Scientist: The target is a DUF4296 domain-containing protein from Flavobacterium.

Target sequence: MKLKIVYILLLSFFSCQKNKHIQDNKANINSEEVITINQITTIKDTLAYNIRKKGDRDSYDELFYSMMESTKEESTDSVMVYSKIMAEKYHYEKAYFDYFQALCRKYNISYDYGDYSTLNLSKMDNTAKKKAIYWLNKMIKNNLITKQQYDSIKK

Starting minibinder: MRPELQELLRKVEERLQRSPSRDRNYAQSFDQLQENLRDAADNPRAKRKALRQLRFLERHNKSVREFLEEMIELLEA

Here is the predicted structure of the unmutated complex.
């Protein structure tokens, strides 16, 4: 029963070091640039893992605000994926609202946050509008918005 | 928390009391913002969280936009 467990953990450590050797082949040995690129990839992968496997709300909130700050269309699509997981699998109430915000951003719908009387869906194409109404009805069924708030939306 | 930020939060709260009914996630978002602003003076992570949340709220909330813009400027200064 001596240090056999410690020996196994050391072997796992060697596997982690192999990944660093791949990073060192980058030009001019600017380790600051290589570390920065690797740190960005690792942070995103860690957040994604924590969301998918653990339903971690802090990891999700960090990813949400970071992705909504980006102007890339891919960031909007990613928010919709992760917010749907957090809402439906992990029952995070905020994620229902976040999914709707990202959906509105995807289809260029602007309204005053949390005020459904300022929301106008009439200019959405029919397919997009059906998605929005489906999700809003899901939010009603989960007691997240009222029928009165839903009815205030121009459709 | 910096007195200027406290005053801006008070102005936001006062204006929101005059606004139409909003969903409960709206109030929770400002509660979360207030926590991050308290921590921002001595915690760079809390400052980044507060700024990202402020930019989101400023982009999506016309009724208090000018106060949120002033908060962003104070934190970035």
């Amino acid at each position: 029963m001596k240090l056999k467990i410690v020996y196994i953990l050391l072997l796992s450590f060697f596997s982690c070091q192999k990944n660093k050797h791949i990073q060192d082949n980058k030009a001019n040995i600017n380790s600051e640039e290589v570390i920065t690129i690797n740190q960005i990839t690792t942070i995103k992968d860690t957040l994604a893992y924590n969301i998918r496997k653990k339903g971690d709300r802090d990891s999700y909130d960090e990813l949400f605000y970071s992705m909504m700050e980006s102007t890339k269309e891919e960031s909007t699509d990613s928010v919709m994926v992760y917010s749907k997981i957090m809402a439906e699998k992990y029952h995070y109430e905020k994620a229902y609202f976040d999914y709707f915000q990202a959906l509105c951003r995807k289809y260029n719908i602007s309204y005053d946050y949390g005020d459904y009387s300022t929301l106008n869906l009439s200019k959405m194409d029919n397919t997009a509008k059906k998605k929005a109404i489906y999700w809003l009805n899901k939010m009603i069924k989960n007691n997240l918005i009222t029928k009165q708030q839903y009815d205030s939306i121009k459709k | 928390m910096r007195p200027e930020l406290q005053e801006l939060l008070r102005k936001v709260e006062e204006r929101l009391q005059r606004s139409p009914s909003r969903d409960r996630n709206y109030a929770q978002s400002f509660d979360q913002l207030q926590e991050n602003l308290r921590d921002a003076a001595d915690n760079p992570r809390a400052k980044r969280k507060a700024l990202r949340q402020l930019r989101f709220l400023e982009r999506h909330n016309k009724s208090v936009r000018e106060f949120l813009e002033e908060m962003i400027e104070l934190l970035e200064a």

All structures and binding effects here are predictions from modelled interfaces, not measurements.

The first variant pairs two binder loop edits, D23->G and K62->P. D23 rests against target F97 and Y116 and hydrogen-bonds to Y116 and G114, while K62's backbone bonds to target D112. What happens?

Colleague: Predicted affinity decreases, and the binder shifts. Glycine keeps only the backbone bond to G114, and proline touches D112 without bonding. Either loss could be responsible.

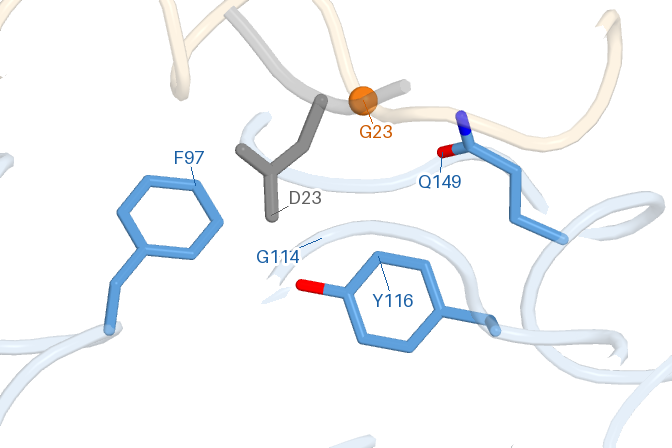
D23->G near target F97, G114 and Y116, with the old side chain gray, the new orange and the target's residues blue. Only one of the repeated predictions is pictured each time, with dashes for its possible hydrogen bonds; the discussion ignores those that don't recur across predictions.

Scientist: What about R52->I in helix 3, where arginine forms a salt bridge with target E69?

Colleague: It ranks lower. Isoleucine lies against target Y65, which apparently cannot make up for losing a positive charge beside an acidic surface.

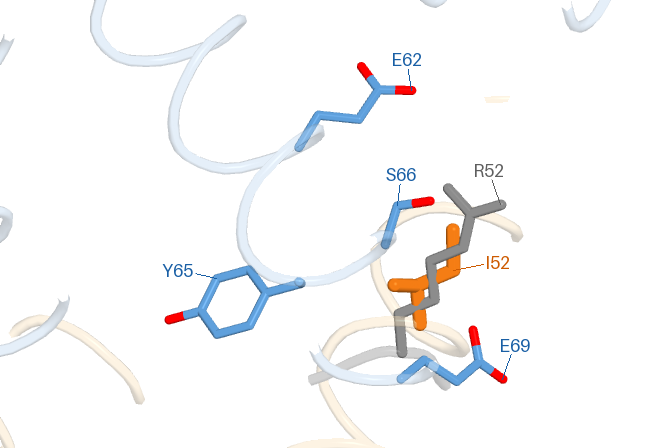
R52->I beside target E62, Y65 and E69.

Scientist: Loop residue N61 only grazes target D112 and Y113. How does N61->I fare?

Colleague: It is predicted to be neutral. Isoleucine packs against Y113, but binder F56 loses its contact with that ring, so the changes may cancel.

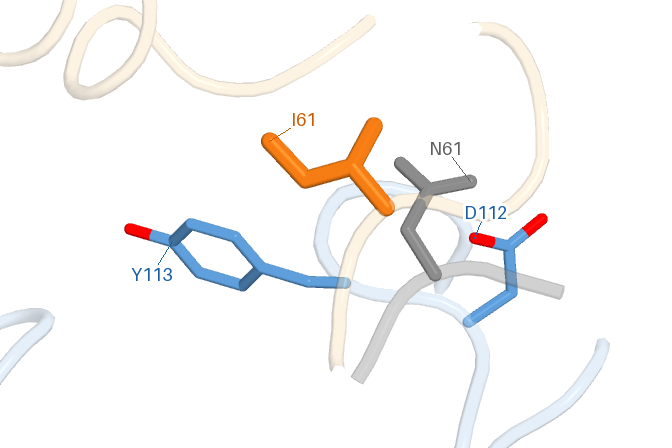
N61->I beside target D112 and Y113.

Scientist: R59 in helix 3 bonds to the backbone of target M68 but sits near the positive target R105. And R59->L?

Colleague: That is expected to reduce affinity. Leucine hardly reaches either residue, suggesting that the hydrogen bond outweighs any repulsion relieved.

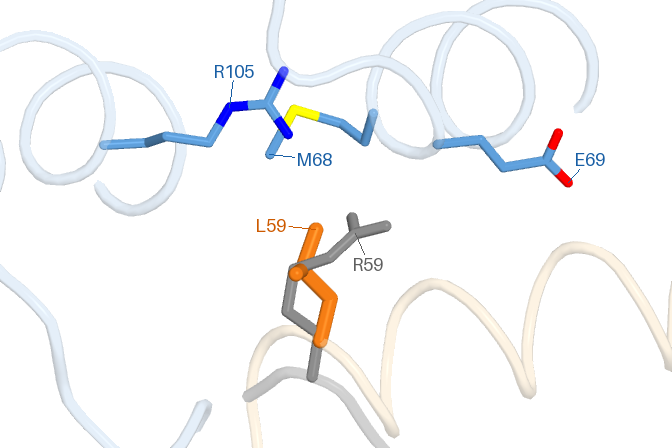
R59->L near target M68 and R105.

Scientist: Next come R22->K and R24->A. Loop residue R22 skims target G114 and Q149, while R24 in helix 2 pairs with target E93 and bonds to the backbone of target N143.

Colleague: The pair is computed to be unfavorable. K22 gains a backbone bond to Q149, but alanine makes no lasting contact. Losing R24's polar links is the likelier cause.

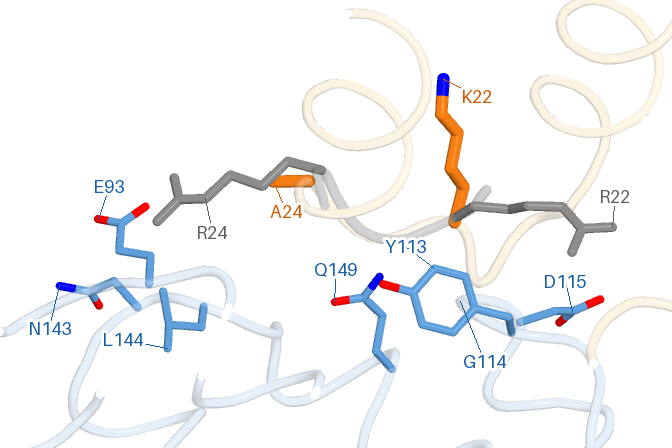
R22->K and R24->A with target E93, N143 and Q149.

Scientist: Does R55->N matter? This helix 3 arginine just brushes target E69.

Colleague: Predicted affinity is essentially unchanged. Asparagine brushes E69 too, so the position seems peripheral.

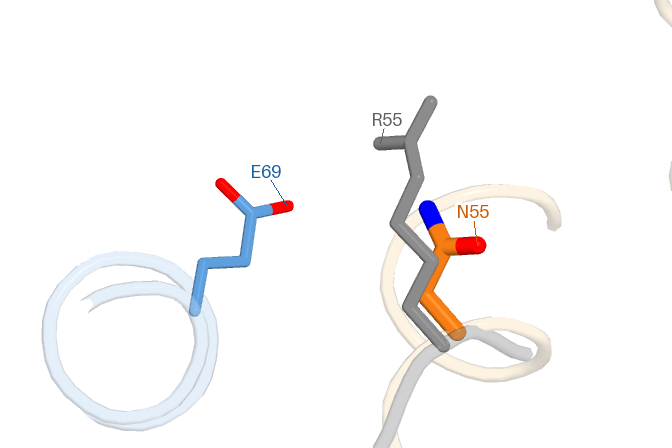
R55->N beside target E69.

Scientist: And R55->Q there, together with R59->D at the residue that bonds to target M68?

Colleague: Predicted affinity decreases sharply. Neither new residue holds a contact. Aspartate cannot donate arginine's hydrogen bond and may be repelled by target E69, though its effect isn't isolated.

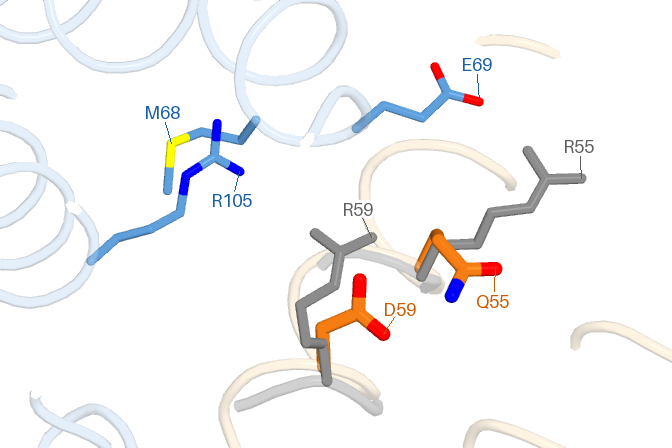
R55->Q and R59->D near target M68, E69 and R105.

Scientist: What of R24->K with H60->N? R24 engages target E93 and N143, and H60 in helix 3 shares a backbone bond with target Y113.

Colleague: This variant ranks higher and becomes the parent sequence. Lysine keeps both links and adds packing against target L144. Asparagine keeps the backbone bond and adds a hydrogen bond to target Q101, while binder N61 and S63 gain bonds to target D112. Either edit, or both, could supply the benefit.

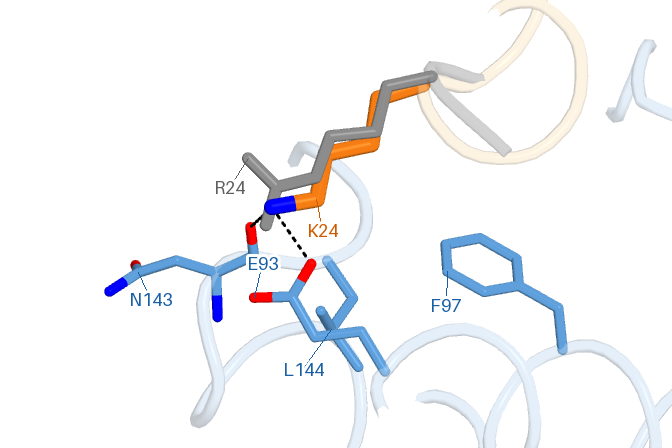
R24->K among target E93, N143 and L144.

Scientist: On that parent, consider D23->G with R59->K. D23 contacts target F97, G114 and Y116, and R59 now touches target E69 besides bonding to M68.

Colleague: The combination is predicted to be deleterious. Glycine retains only the G114 bond, and lysine loses the M68 bond despite keeping the charge. Both losses may contribute.

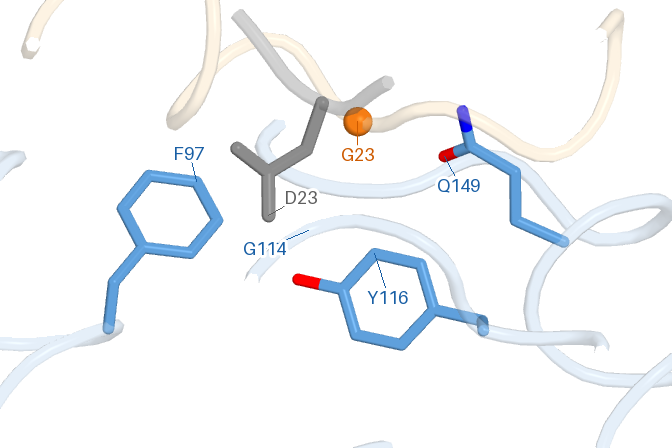
D23->G near target F97, G114 and Y116.

Scientist: How about N60->L with K62->H? N60 bonds to target Q101 and Y113, and K62 to target D112.

Colleague: It ranks far lower. Both backbone bonds survive and packing is added, but leucine cannot hydrogen-bond to Q101, and binder N61 and S63 lose bonds to D112. Disruption of this polar network is a plausible cause, with neither edit singled out.

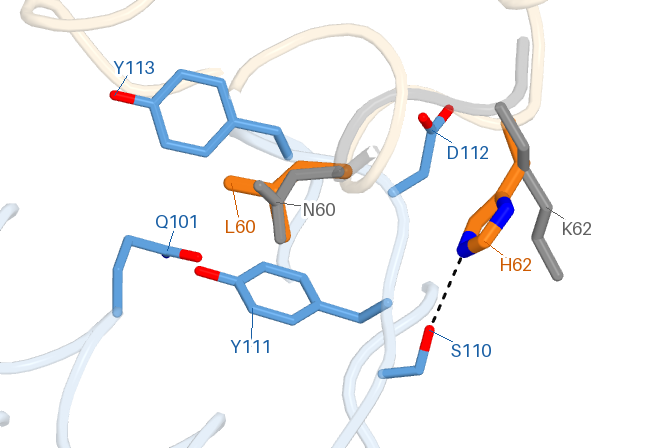
N60->L and K62->H with target Q101, D112 and Y113.

Scientist: And N60->Y alone, replacing that same partner of target Q101?

Colleague: Predicted affinity decreases. Tyrosine lies against target M68 and Q101 and bonds to target R105, but the Q101 hydrogen bond disappears and the binder shifts. A small amide probably fits better than a bulky ring.

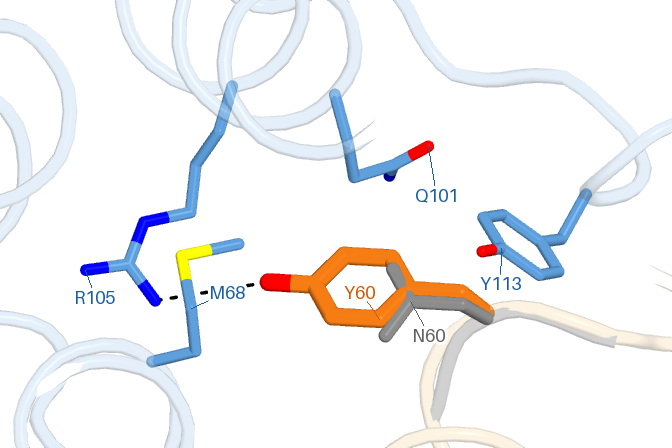
N60->Y near target M68, Q101 and R105, with the old binder overlaid on the new pose.

Scientist: Next is R22->P with R52->G. In this parent, R22 forms a salt bridge with target D112, bonds to the backbone of target Y113 and touches target G114. R52 pairs with target E62 and leans on target Y65.

Colleague: Together they are computed to be strongly unfavorable. Both replacements make only glancing contact, so the binder probably suffers from losing two salt bridges at once.

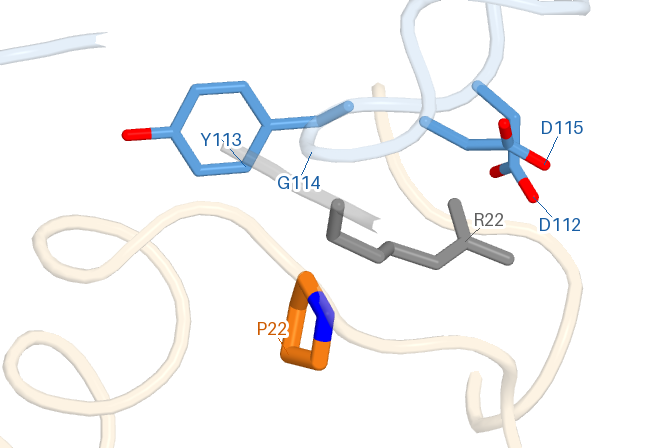
R22->P beside target D112, Y113 and G114.

Scientist: What does R52->G do by itself, beside target E62 and Y65?

Colleague: It also ranks lower, though less severely. Glycine scarcely reaches the target and may also loosen helix 3.

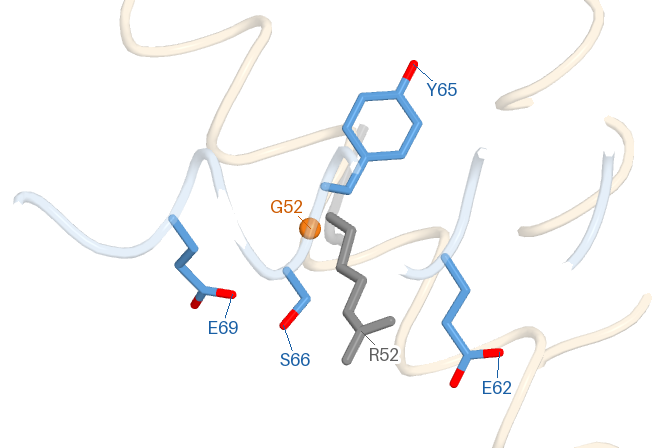
R52->G near target E62, Y65 and E69.

Scientist: What about D23->N with R59->M, at the residues bonding to target Y116 and M68, respectively?

Colleague: They are expected to reduce affinity. Asparagine keeps most of aspartate's contacts, whereas methionine loses the M68 bond. That points toward position 59, although binder R22 also loses its salt bridge.

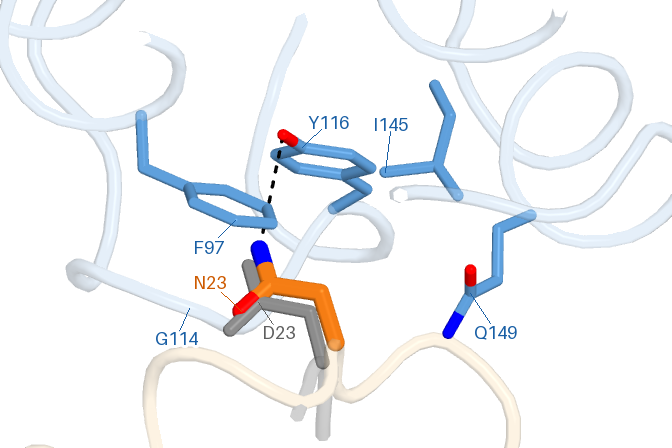
D23->N among target F97, G114 and Y116.

Scientist: N25 in helix 2 touches target F97 and hydrogen-bonds to target Y113. How does N25->Y do?

Colleague: It is predicted to be deleterious. Tyrosine packs against target F97 and Q101, but the Y113 bond goes, as does binder K24's salt bridge. The ring may be too large here.

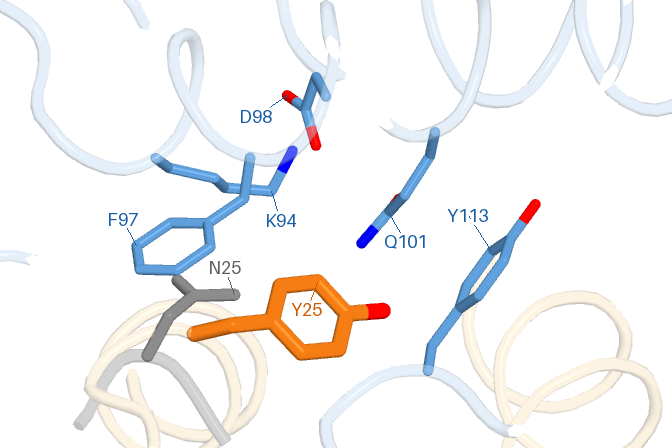
N25->Y among target F97, Q101 and Y113.

Scientist: And R22->P alone, where arginine contacts the target loop from D112 to G114?

Colleague: Predicted affinity decreases. Proline makes no persistent contact, suggesting that arginine's reach and charge matter beside this acidic loop.

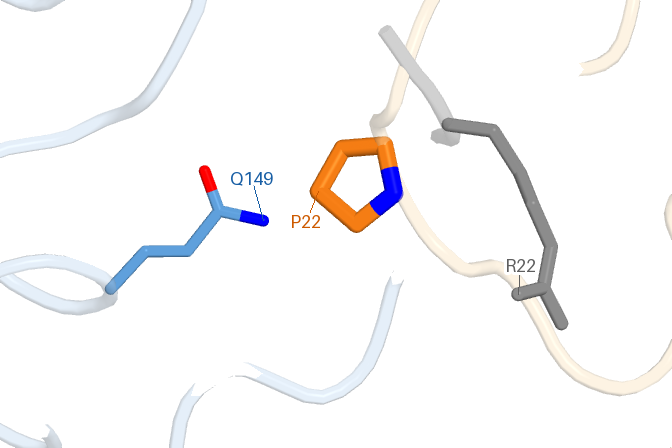
R22->P near target Q149, with the old binder overlaid on the new pose.

Scientist: S29 in helix 2 has no stable contact with the target. What does S29->L do?

Colleague: It is expected to enhance affinity and joins the parent sequence. Leucine only grazes target Y65 and Y113, while binder N60 gains packing against Y113. Leucine might steady the helix or shelter those rings, but such light contacts don't fully explain the gain.

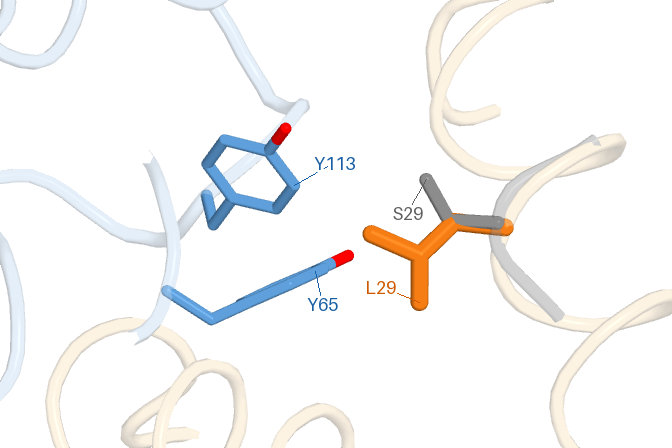
S29->L near target Y65 and Y113.

Scientist: What about K62->P on its own, where the backbone bonds to target D112?

Colleague: Predicted affinity decreases steeply. Proline touches D112 but has no backbone NH to donate. The missing bond, perhaps with a constrained loop, likely explains the drop.

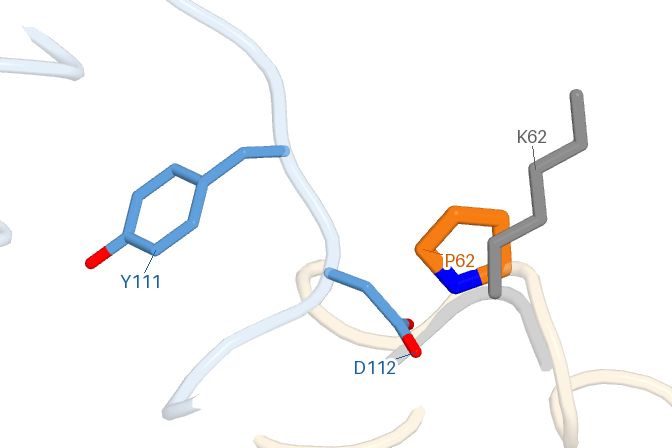
K62->P beside target Y111 and D112.

Scientist: And N61->A, now that this asparagine bonds to target D112?

Colleague: It ranks about the same, so the parent sequence stays. Alanine loses that bond, but new bonds from binder S19 and S21 to target D115 may compensate.

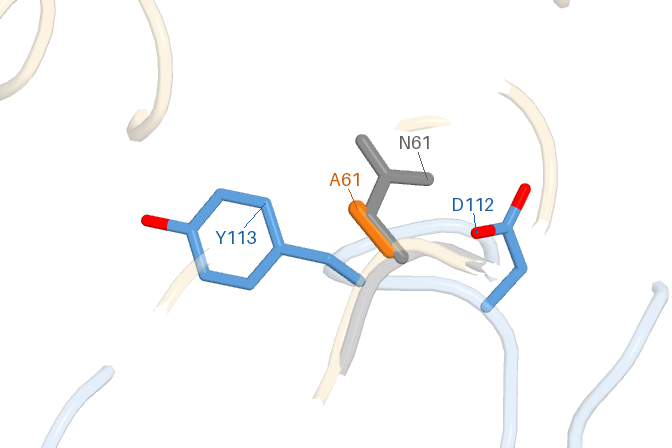
N61->A beside target D112 and Y113.

Scientist: Which design ranks highest overall?

Colleague: The one carrying R24->K, S29->L and H60->N, which ranks far above the start and has a confidently predicted interface.

Final sequence: MRPELQELLRKVEERLQRSPSRDKNYAQLFDQLQENLRDAADNPRAKRKALRQLRFLERNNKSVREFLEEMIELLEA

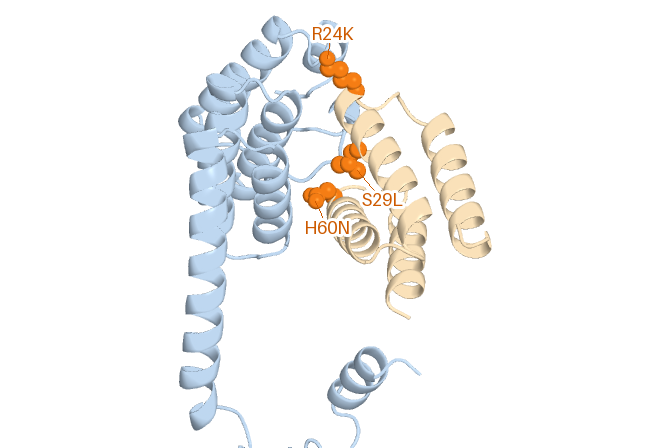
The final complex, with the target pale blue, the binder pale orange and side chains that differ from the start as orange spheres.

Scientist: What does this target want from a binder?

Colleague: The predictions favor a polar grip on the target loop from D112 to Y116. On the binder, that means arginine at 22, compact asparagines at 25 and 60, and a backbone NH at 62. Binder D23 also holds this loop, though it is never edited alone.

Long, positive side chains suit the surrounding sites: lysine or arginine at binder position 24 for target E93, arginine at 52 near target E62, Y65 and E69, and arginine at 59 for the backbone of target M68. Binder Y26, F56 and L57 provide modelled hydrophobic packing around target Y113 but remain untested, and leucine is favored nearby at 29. Binder positions 55 and 61 appear tolerant.

The predictions argue against proline at binder positions 22 and 62, tyrosine at 25 and 60, and trading the arginines at 52 and 59 for nonpolar residues. Added packing here generally fails to repay a lost hydrogen bond or salt bridge.